Designing a minibinder against a cyanobacterial nucleotidyl transferase domain

A phenylalanine juts from one of the target's helices, with more phenylalanines beside it and a strand nearby that carries an aspartate. This site belongs to a polymerase nucleotidyl transferase domain-containing protein from Cyanophyceae, and we approach it with a three-helix minibinder of 64 residues. None of these binders has been made or assayed, so all structures and outcomes are computed.

Target sequence: MRKLDALKLVKSHQEELQKLGVKSLNLFGSVARDQANSQSDVDILVELDESIGFFDFFRIKHYLEDLFQCPVDLGTVDALKEHLRQPILEEAIHVF

Starting binder: MKYTKEELEEILKEGFKIAEEMVKEAEKRGPGSPTAIYLKSQLEWYYKNPDKFLKNIIRYLENQ

The two are predicted to dock like this:
């Protein structure tokens, strides 16, 4: 998926994602570098409302997978391995 | 919705079973992935806080 197509797709669904409890969303990985191919997952960092629990997280993940029609690797900054945080945050593209 | 005490106990038991399978699948698909780390840490917290997990499950079921 092209970076600009991913940006448009997420931005056009911002209100629905916010209703699901997503406070902010960044793209990272191959999509953010515009190097994705047909086998690439979409790598996403979210900031979640404090009320979002285990199954609500999976609801958000599935919503994004349906939106992109491909696997999504969804996480939060705190879930990143320590040595990967700075490199990932440096490449991350803020969508909303 | 209102649940009996026995129904709440079963909901919690099944909730943990499902959550454990989801963590296992996430680890299988991407060992050390952000998804796997997030889900695993949430499950570990819920083992220590089963009342919070039950509340989360009930909220989730009521939003279906």
């Amino acid at each position: 998926m092209r970076k600009l197509d991913a940006l448009k797709l997420v931005k056009s669904h911002q209100e629905e994602l916010q209703k699901l409890g997503v406070k902010s969303l960044n793209l990272f990985g191959s999509v953010a570098r515009d190097q994705a191919n047909s086998q690439s997952d979409v790598d996403i960092l979210v900031e979640l409302d404090e009320s979002i629990g285990f199954f609500d997280f999976f609801r958000i993940k599935h919503y994004l997978e349906d939106l992109f029609q491909c696997p999504v690797d969804l996480g939060t900054v705190d879930a990143l391995k320590e040595h990967l945080r700075q490199p990932i945050l440096e490449e991350a593209i803020h969508v909303f | 919705m209102k649940y009996t005490k026995e129904e709440l106990e079963e909901i919690l038991k099944e909730g943990f079973k499902i959550a454990e399978e989801m963590v296992k699948e996430a680890e299988k698909r991407g060992p050390g992935s952000p998804t796997a780390i997030y889900l695993k840490s949430q499950l570990e917290w819920y083992y220590k806080n089963p009342d919070k997990f039950l509340k989360n499950i009930i909220r989730y079921l009521e939003n279906q």

At the outset, all three binder helices meet the target's phenylalanine patch (Phe54, Phe55, Phe57 and Phe58), and the second also reaches the target's Asp73 strand. Each design edits the current lead, initially the starting binder, and is compared with it.

What does p.Ser41Ala do in the binder's second helix? Prediction: it is harmless, with no real gain either. Neither serine nor alanine keeps steady contact with the target, so the hydroxyl appears dispensable. The lead stays.

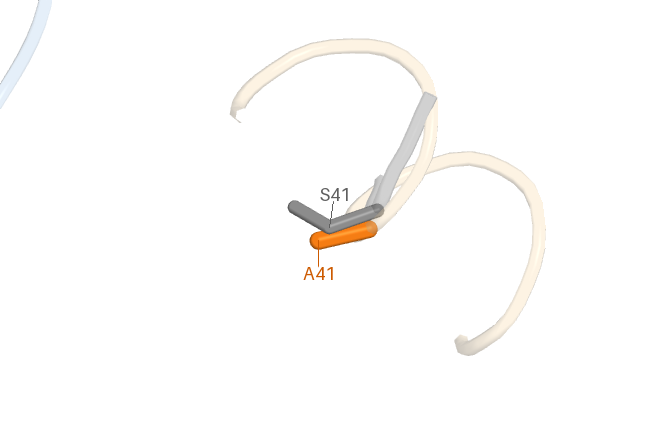
Position of p.Ser41Ala, with no target residue near enough to draw; close-ups show old side chains in gray, new ones in orange and target residues in blue. Here and below, any dashes link polar atoms that lie close in one sampled model; some don't hold up in repeat predictions, and the text doesn't count them.

How about p.Tyr38Asp, in the same helix? Prediction: affinity falls. The binder's tyrosine lies against the target's Phe57 and Thr76, while the aspartate design has no reliable placement. A short, charged side chain is probably a poor substitute for a ring on this largely nonpolar surface.

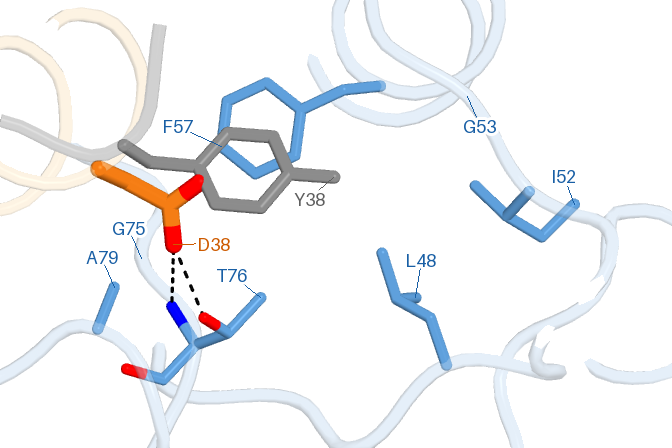
The p.Tyr38Asp edit near the target's Leu48, Phe57, Thr76 and Ala79.

What follows from p.Tyr38Glu + p.Leu39Phe? Prediction: the pair is very harmful. Besides losing the tyrosine, the binder loses a leucine nestled among the target's Phe54, Phe57 and Phe58. The new geometry is uncertain, and either the charge or the added bulk could be responsible.

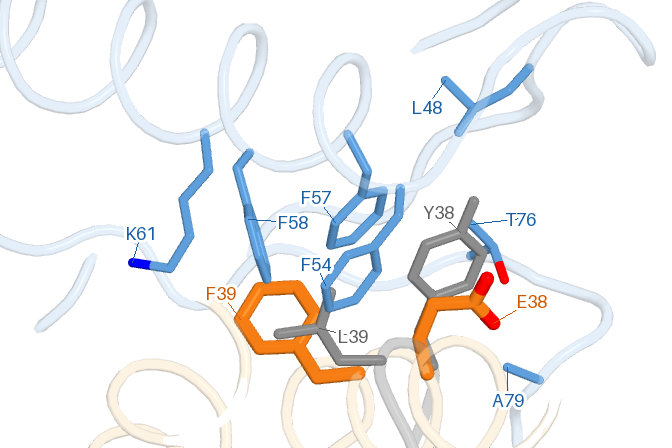
The p.Tyr38Glu + p.Leu39Phe edits with the target's Phe54, Phe57, Phe58 and Thr76.

And p.Tyr38Phe, which removes only the hydroxyl? Prediction: affinity falls. The ring still meets the target's Phe57 and Thr76, so the contacts leave the loss unexplained. The hydroxyl seems to contribute, although no hydrogen bond from it to the target is seen.

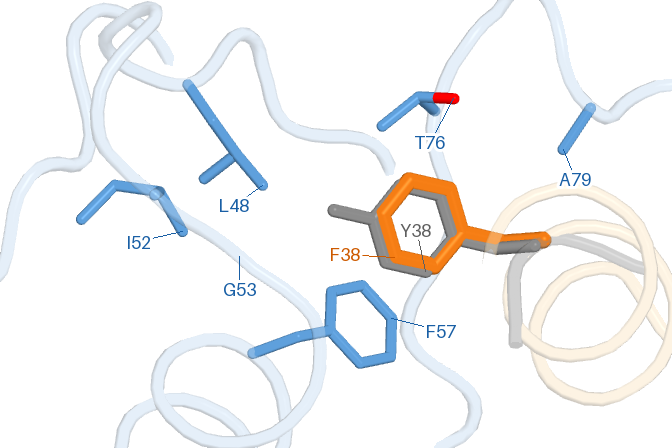
The p.Tyr38Phe edit beside the target's Phe57 and Thr76.

What of p.Gly15Phe + p.Leu39Ile, in the first and second helices? Prediction: this is harmful. The binder's Gly15 only grazes the target's Phe55, while its Leu39 sits within the aromatic patch. The edited binder cannot be placed with confidence. A ring may not fit where glycine is, or isoleucine may branch too close to the backbone.

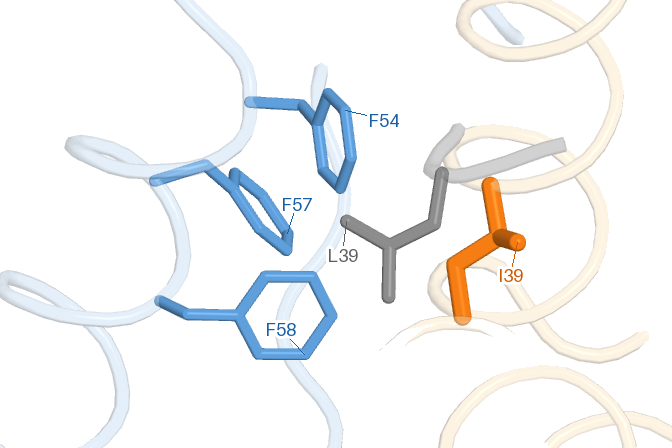
The p.Leu39Ile edit among the target's Phe54, Phe57 and Phe58.

Where does p.Ile37Met take us, in the second helix? Prediction: affinity rises. Isoleucine touches the target's Ala79 and Lys81; methionine keeps Lys81 and reaches Leu80 and Leu84. The binder's Tyr38 also picks up the target's Leu48 and Ala79. A longer, flexible chain plausibly settles better among these leucines. This becomes the current lead.

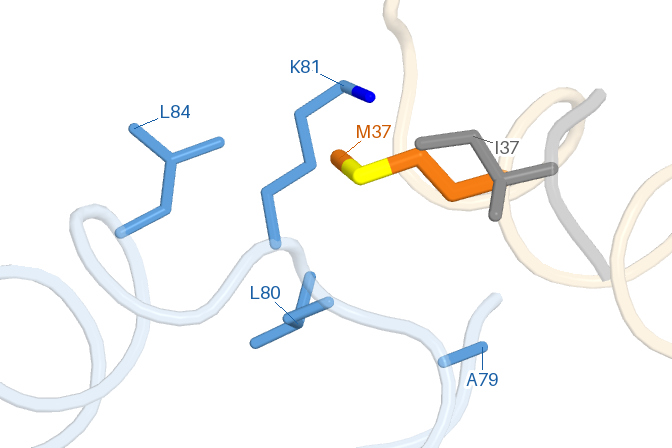
The p.Ile37Met edit with the target's Ala79, Leu80, Lys81 and Leu84.

How does p.Phe53Ile fare in the third helix? Prediction: affinity falls sharply. Both side chains touch the target's Phe55, but the binder's Gln42 loses the target's Phe54. A broad nonpolar ring may support the surrounding interface in a way isoleucine cannot.

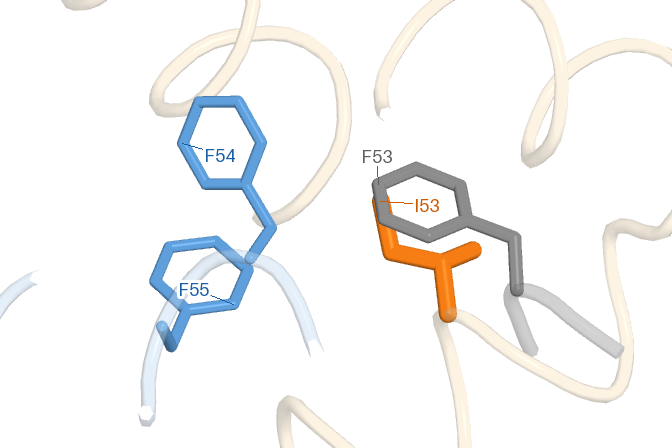
The p.Phe53Ile edit facing the target's Phe54 and Phe55.

Further along that helix, what does p.Asn56Thr + p.Ile57Ala do? Prediction: the pair is very helpful. Asparagine rests on the target's Gly53; threonine adds Phe55 and a hydrogen bond to the Phe54 backbone. Alanine merely brushes the target's Phe55, which isoleucine leans on, and the binder's Phe53 gains the target's Phe54.

Some contacts go, including the binder's Met22 against the target's Phe54 and a hydrogen bond from the binder's Arg59 to the target's Ser51 backbone. The smaller residue may let threonine approach, but their contributions cannot be separated. Both edits enter the current lead.

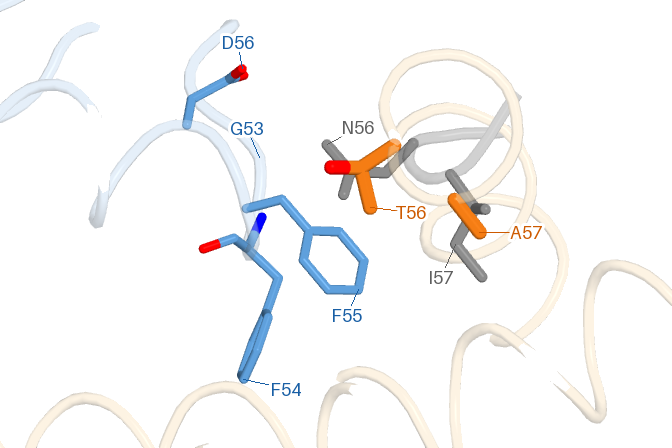
The p.Asn56Thr + p.Ile57Ala edits beside the target's Gly53, Phe54, Phe55 and Asp56.

What happens with p.Ser33Phe + p.Tyr46Trp, in a loop and the second helix? Prediction: a large fall in affinity. Phenylalanine presses on the target's Asp73, which serine hardly reaches. Tryptophan covers the target's Gly53 and Phe54 but lacks tyrosine's hydrogen bond to the Phe54 backbone. The binder's Val23 and Thr56 also lose packing, suggesting that extra bulk disturbs the fit, despite a new salt bridge from its Arg29 to the target's Asp41.

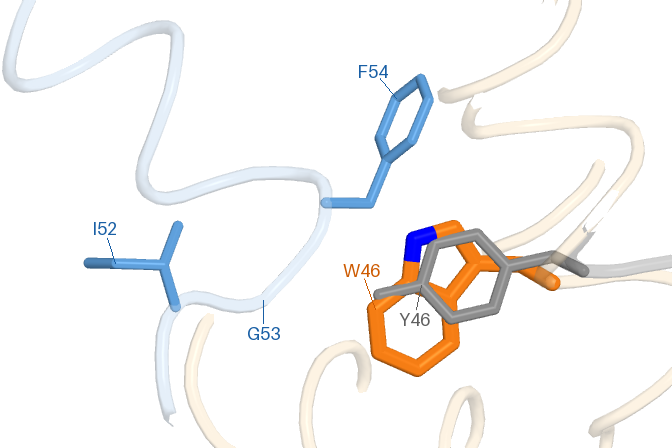
The p.Tyr46Trp edit near the target's Ile52, Gly53 and Phe54.

How does p.Tyr38Ile + p.Tyr60Phe compare? Prediction: it is strongly harmful. In the lead, Tyr38 spans the target's Leu48, Phe57, Thr76 and Ala79, and Tyr60, in the third helix, meets the target's Phe55. No dependable arrangement emerges after editing. The earlier designs make position 38 a suspect, without clearing position 60.

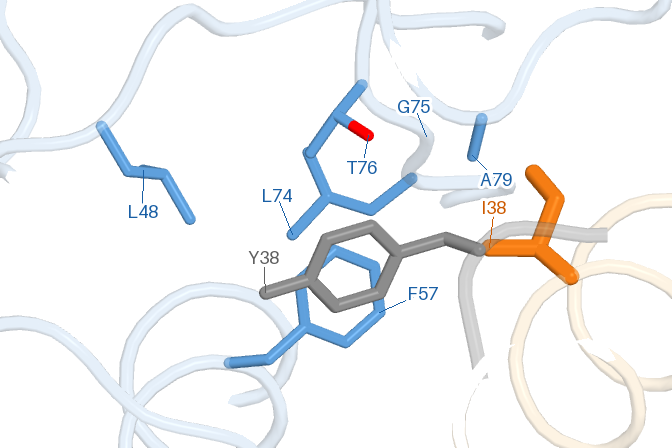
The p.Tyr38Ile edit with the target's Leu48, Phe57, Thr76 and Ala79.

What about p.Gly32Asp, in the loop before the second helix? Prediction: harmless, with affinity about level. Glycine has no steady partner, whereas aspartate forms a salt bridge with the target's Lys81. Exposed charge pairs often yield little, and the binder's Val23 also loses the target's Phe54. The edit is not kept.

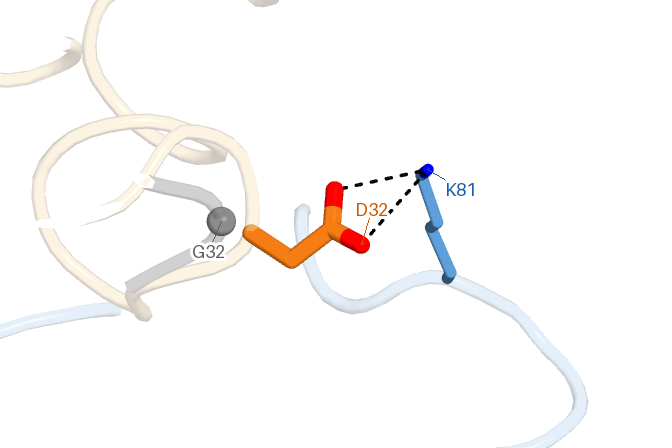
The p.Gly32Asp edit beside the target's Lys81.

What comes of p.Met37Phe + p.Ala57Leu? Prediction: affinity drops steeply. A rigid ring replaces the methionine lying on the target's Leu80, Lys81 and Leu84, and leucine restores bulk beside the target's Phe55. Either might crowd the interface, but the placement is too uncertain to tell.

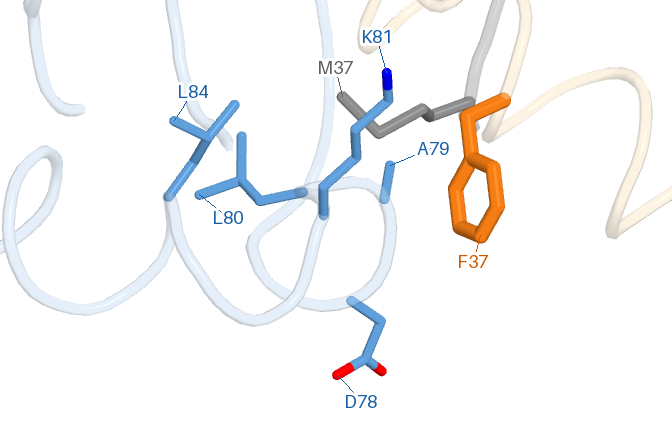
The p.Met37Phe edit near the target's Ala79, Leu80, Lys81 and Leu84.

Consider p.Met1Gln + p.Ile18Ala, at the amino terminus and in the first helix: what changes? Prediction: the pair is helpful. Neither residue at position 1 holds a target contact. Alanine keeps isoleucine's contact with the target's Phe55, and the binder's Met22 regains the target's Phe54, although its Tyr46 loses the hydrogen bond there. Extra room for the target's ring is a plausible explanation, but neither edit is tried alone. Both pass into the current lead.

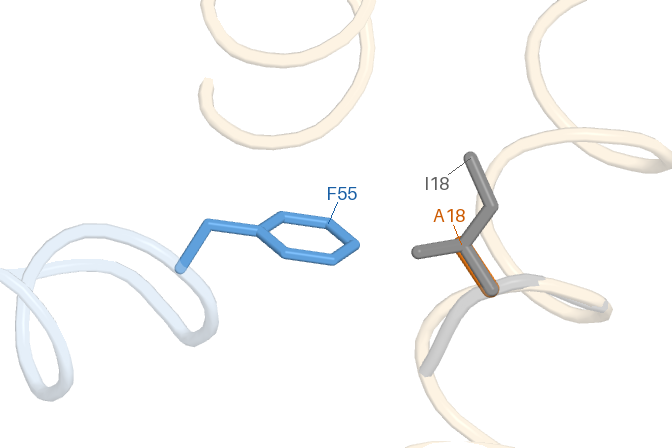
The p.Ile18Ala edit facing the target's Phe55.

What does p.Phe53His do? Prediction: it is very harmful. Phenylalanine touches the target's Phe54 and Phe55, histidine only Phe55. The binder's Thr56 loses a hydrogen bond to the target's Phe55 backbone, though its Tyr46 recovers the one to Phe54. Taken with the isoleucine result, this suggests the position needs a ring that is also nonpolar.

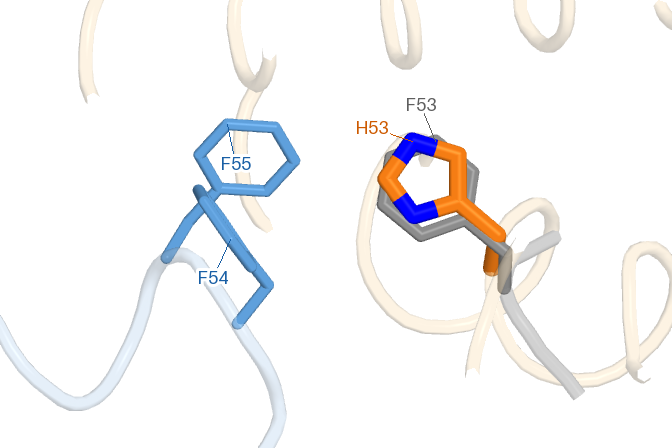
The p.Phe53His edit against the target's Phe54 and Phe55.

And p.Ala18Arg + p.Ala19Val, neighbors in the first helix? Prediction: affinity falls a long way. Both alanines touch the target's Phe55; arginine finds no steady partner, and valine keeps only Phe54. The binder's Met22, Val23 and Phe53 also lose contacts with these rings, as though larger side chains hold the helix away.

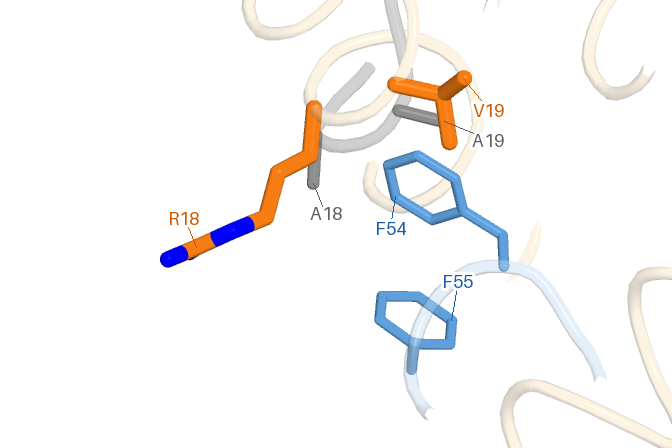
The p.Ala18Arg + p.Ala19Val edits with the target's Phe54 and Phe55.

How does p.Pro34Tyr + p.Gln42Ile fare in the second helix? Prediction: strongly harmful. Tyrosine keeps proline's contacts with the target's Phe28, Asp73 and Leu80, adding Ile88 and a hydrogen bond from its own backbone to Asp73. Isoleucine, like glutamine, meets the target's Phe54. However, the binder's Tyr38 loses the target's Leu48, and its Thr56 loses the bond to the target's Phe55 backbone. The local gains may come at the price of shifting the binder.

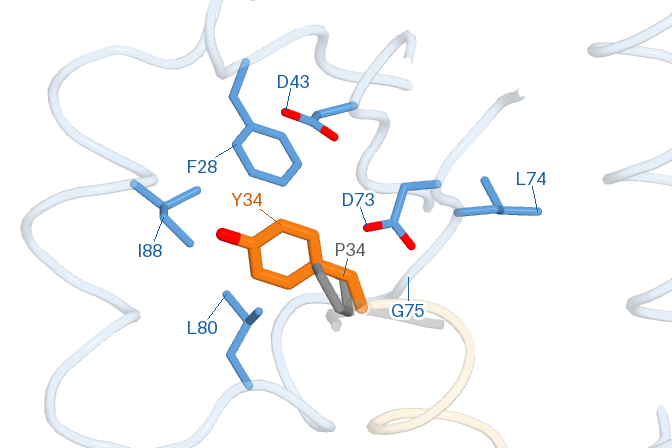
The p.Pro34Tyr edit among the target's Phe28, Asp73, Leu80 and Ile88.

What is the effect of p.Ala19Gln + p.Gln42Thr? Prediction: affinity falls substantially. Glutamine at 19 keeps the target's Phe54 but loses Phe55, and threonine at 42 no longer reaches Phe54. The binder's Ala18, Met22 and Val23 shed contacts too. This echoes the valine design and hints at tight space around position 19, though both have a second edit.

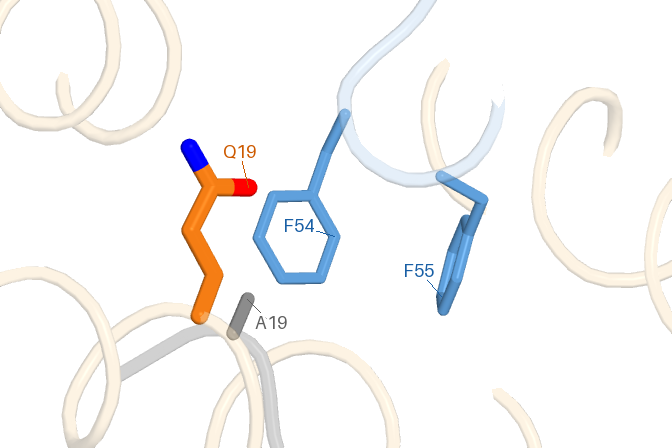
The p.Ala19Gln edit beside the target's Phe54 and Phe55.

What about p.Tyr38Ile + p.Tyr60Leu? Prediction: the combination is very harmful. The binder gives up the rings that meet the target's Phe57 and Phe55, and its placement becomes unreliable. Isoleucine at 38 is shared with an earlier large loss, so the effect of changing position 60 alone remains unknown.

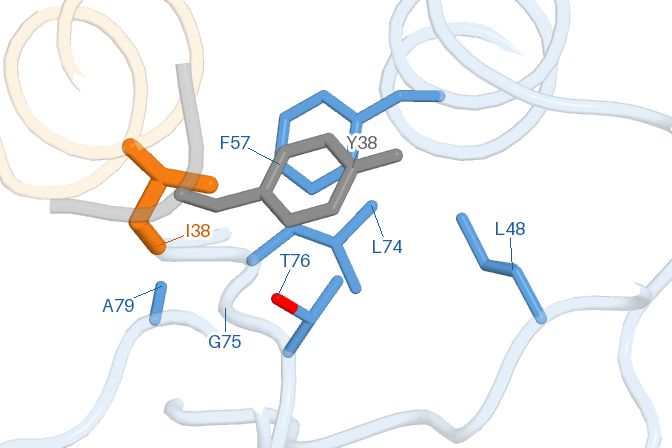
The p.Tyr38Ile edit near the target's Leu48, Phe57, Leu74 and Thr76.

How does p.Thr35Leu + p.Arg59Lys turn out, in the second and third helices? Prediction: affinity falls heavily. Threonine hydrogen-bonds to the target's Asp73 and the Leu74 backbone. Leucine keeps the target's Lys61 and gains Phe57, but of those bonds only the one from its backbone to Asp73 survives, and the first helix loses some packing. Lysine preserves arginine's salt bridge with the target's Asp56, so the lost threonine is the likelier cause.

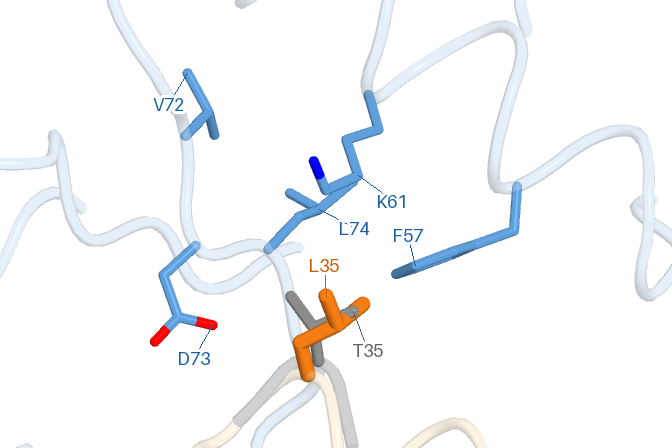
The p.Thr35Leu edit with the target's Phe57, Lys61, Asp73 and Leu74.

The best design overall carries p.Met1Gln + p.Ile18Ala + p.Ile37Met + p.Asn56Thr + p.Ile57Ala. Its interface is modelled with confidence, and its predicted affinity is far above that of the starting binder.

Final binder: QKYTKEELEEILKEGFKAAEEMVKEAEKRGPGSPTAMYLKSQLEWYYKNPDKFLKTAIRYLENQ

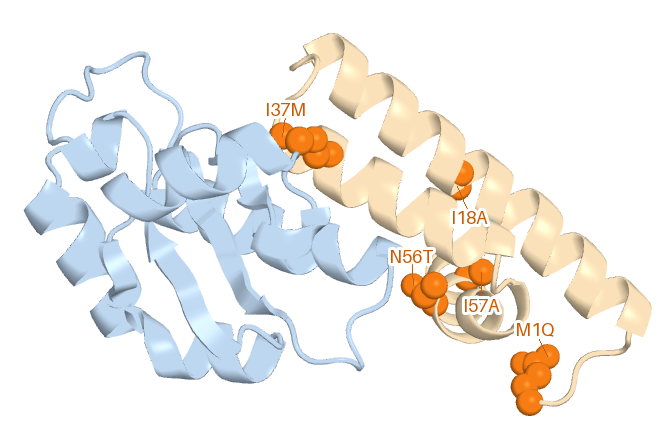
The final complex, with the target pale blue, the binder pale orange and side chains that differ from the start as orange spheres.

So what does this target want? Around its Phe54, Phe55, Phe57 and Phe58, the predictions favor a close nonpolar fit from the binder's Met22, Val23, Leu39 and Phe53, with small alanines at 18, 19 and 57. They favor tyrosine at binder position 38 and flexible methionine at 37, toward the target's Leu80 and Leu84. For polar anchors they favor binder threonines, at 35 for the target's Asp73 and Leu74 and at 56 for its Phe54 and Phe55 backbone. The binder's Pro34, Gln42, Tyr46 and Tyr60 complete the rim, with Arg59 opposite the target's Asp56.

The predictions weigh against replacing the binder's Tyr38 or Phe53 and, less certainly because those edits come in pairs, against adding bulk at 18, 19 or 57, enlarging rim residues, or trading Thr35 for a nonpolar side chain.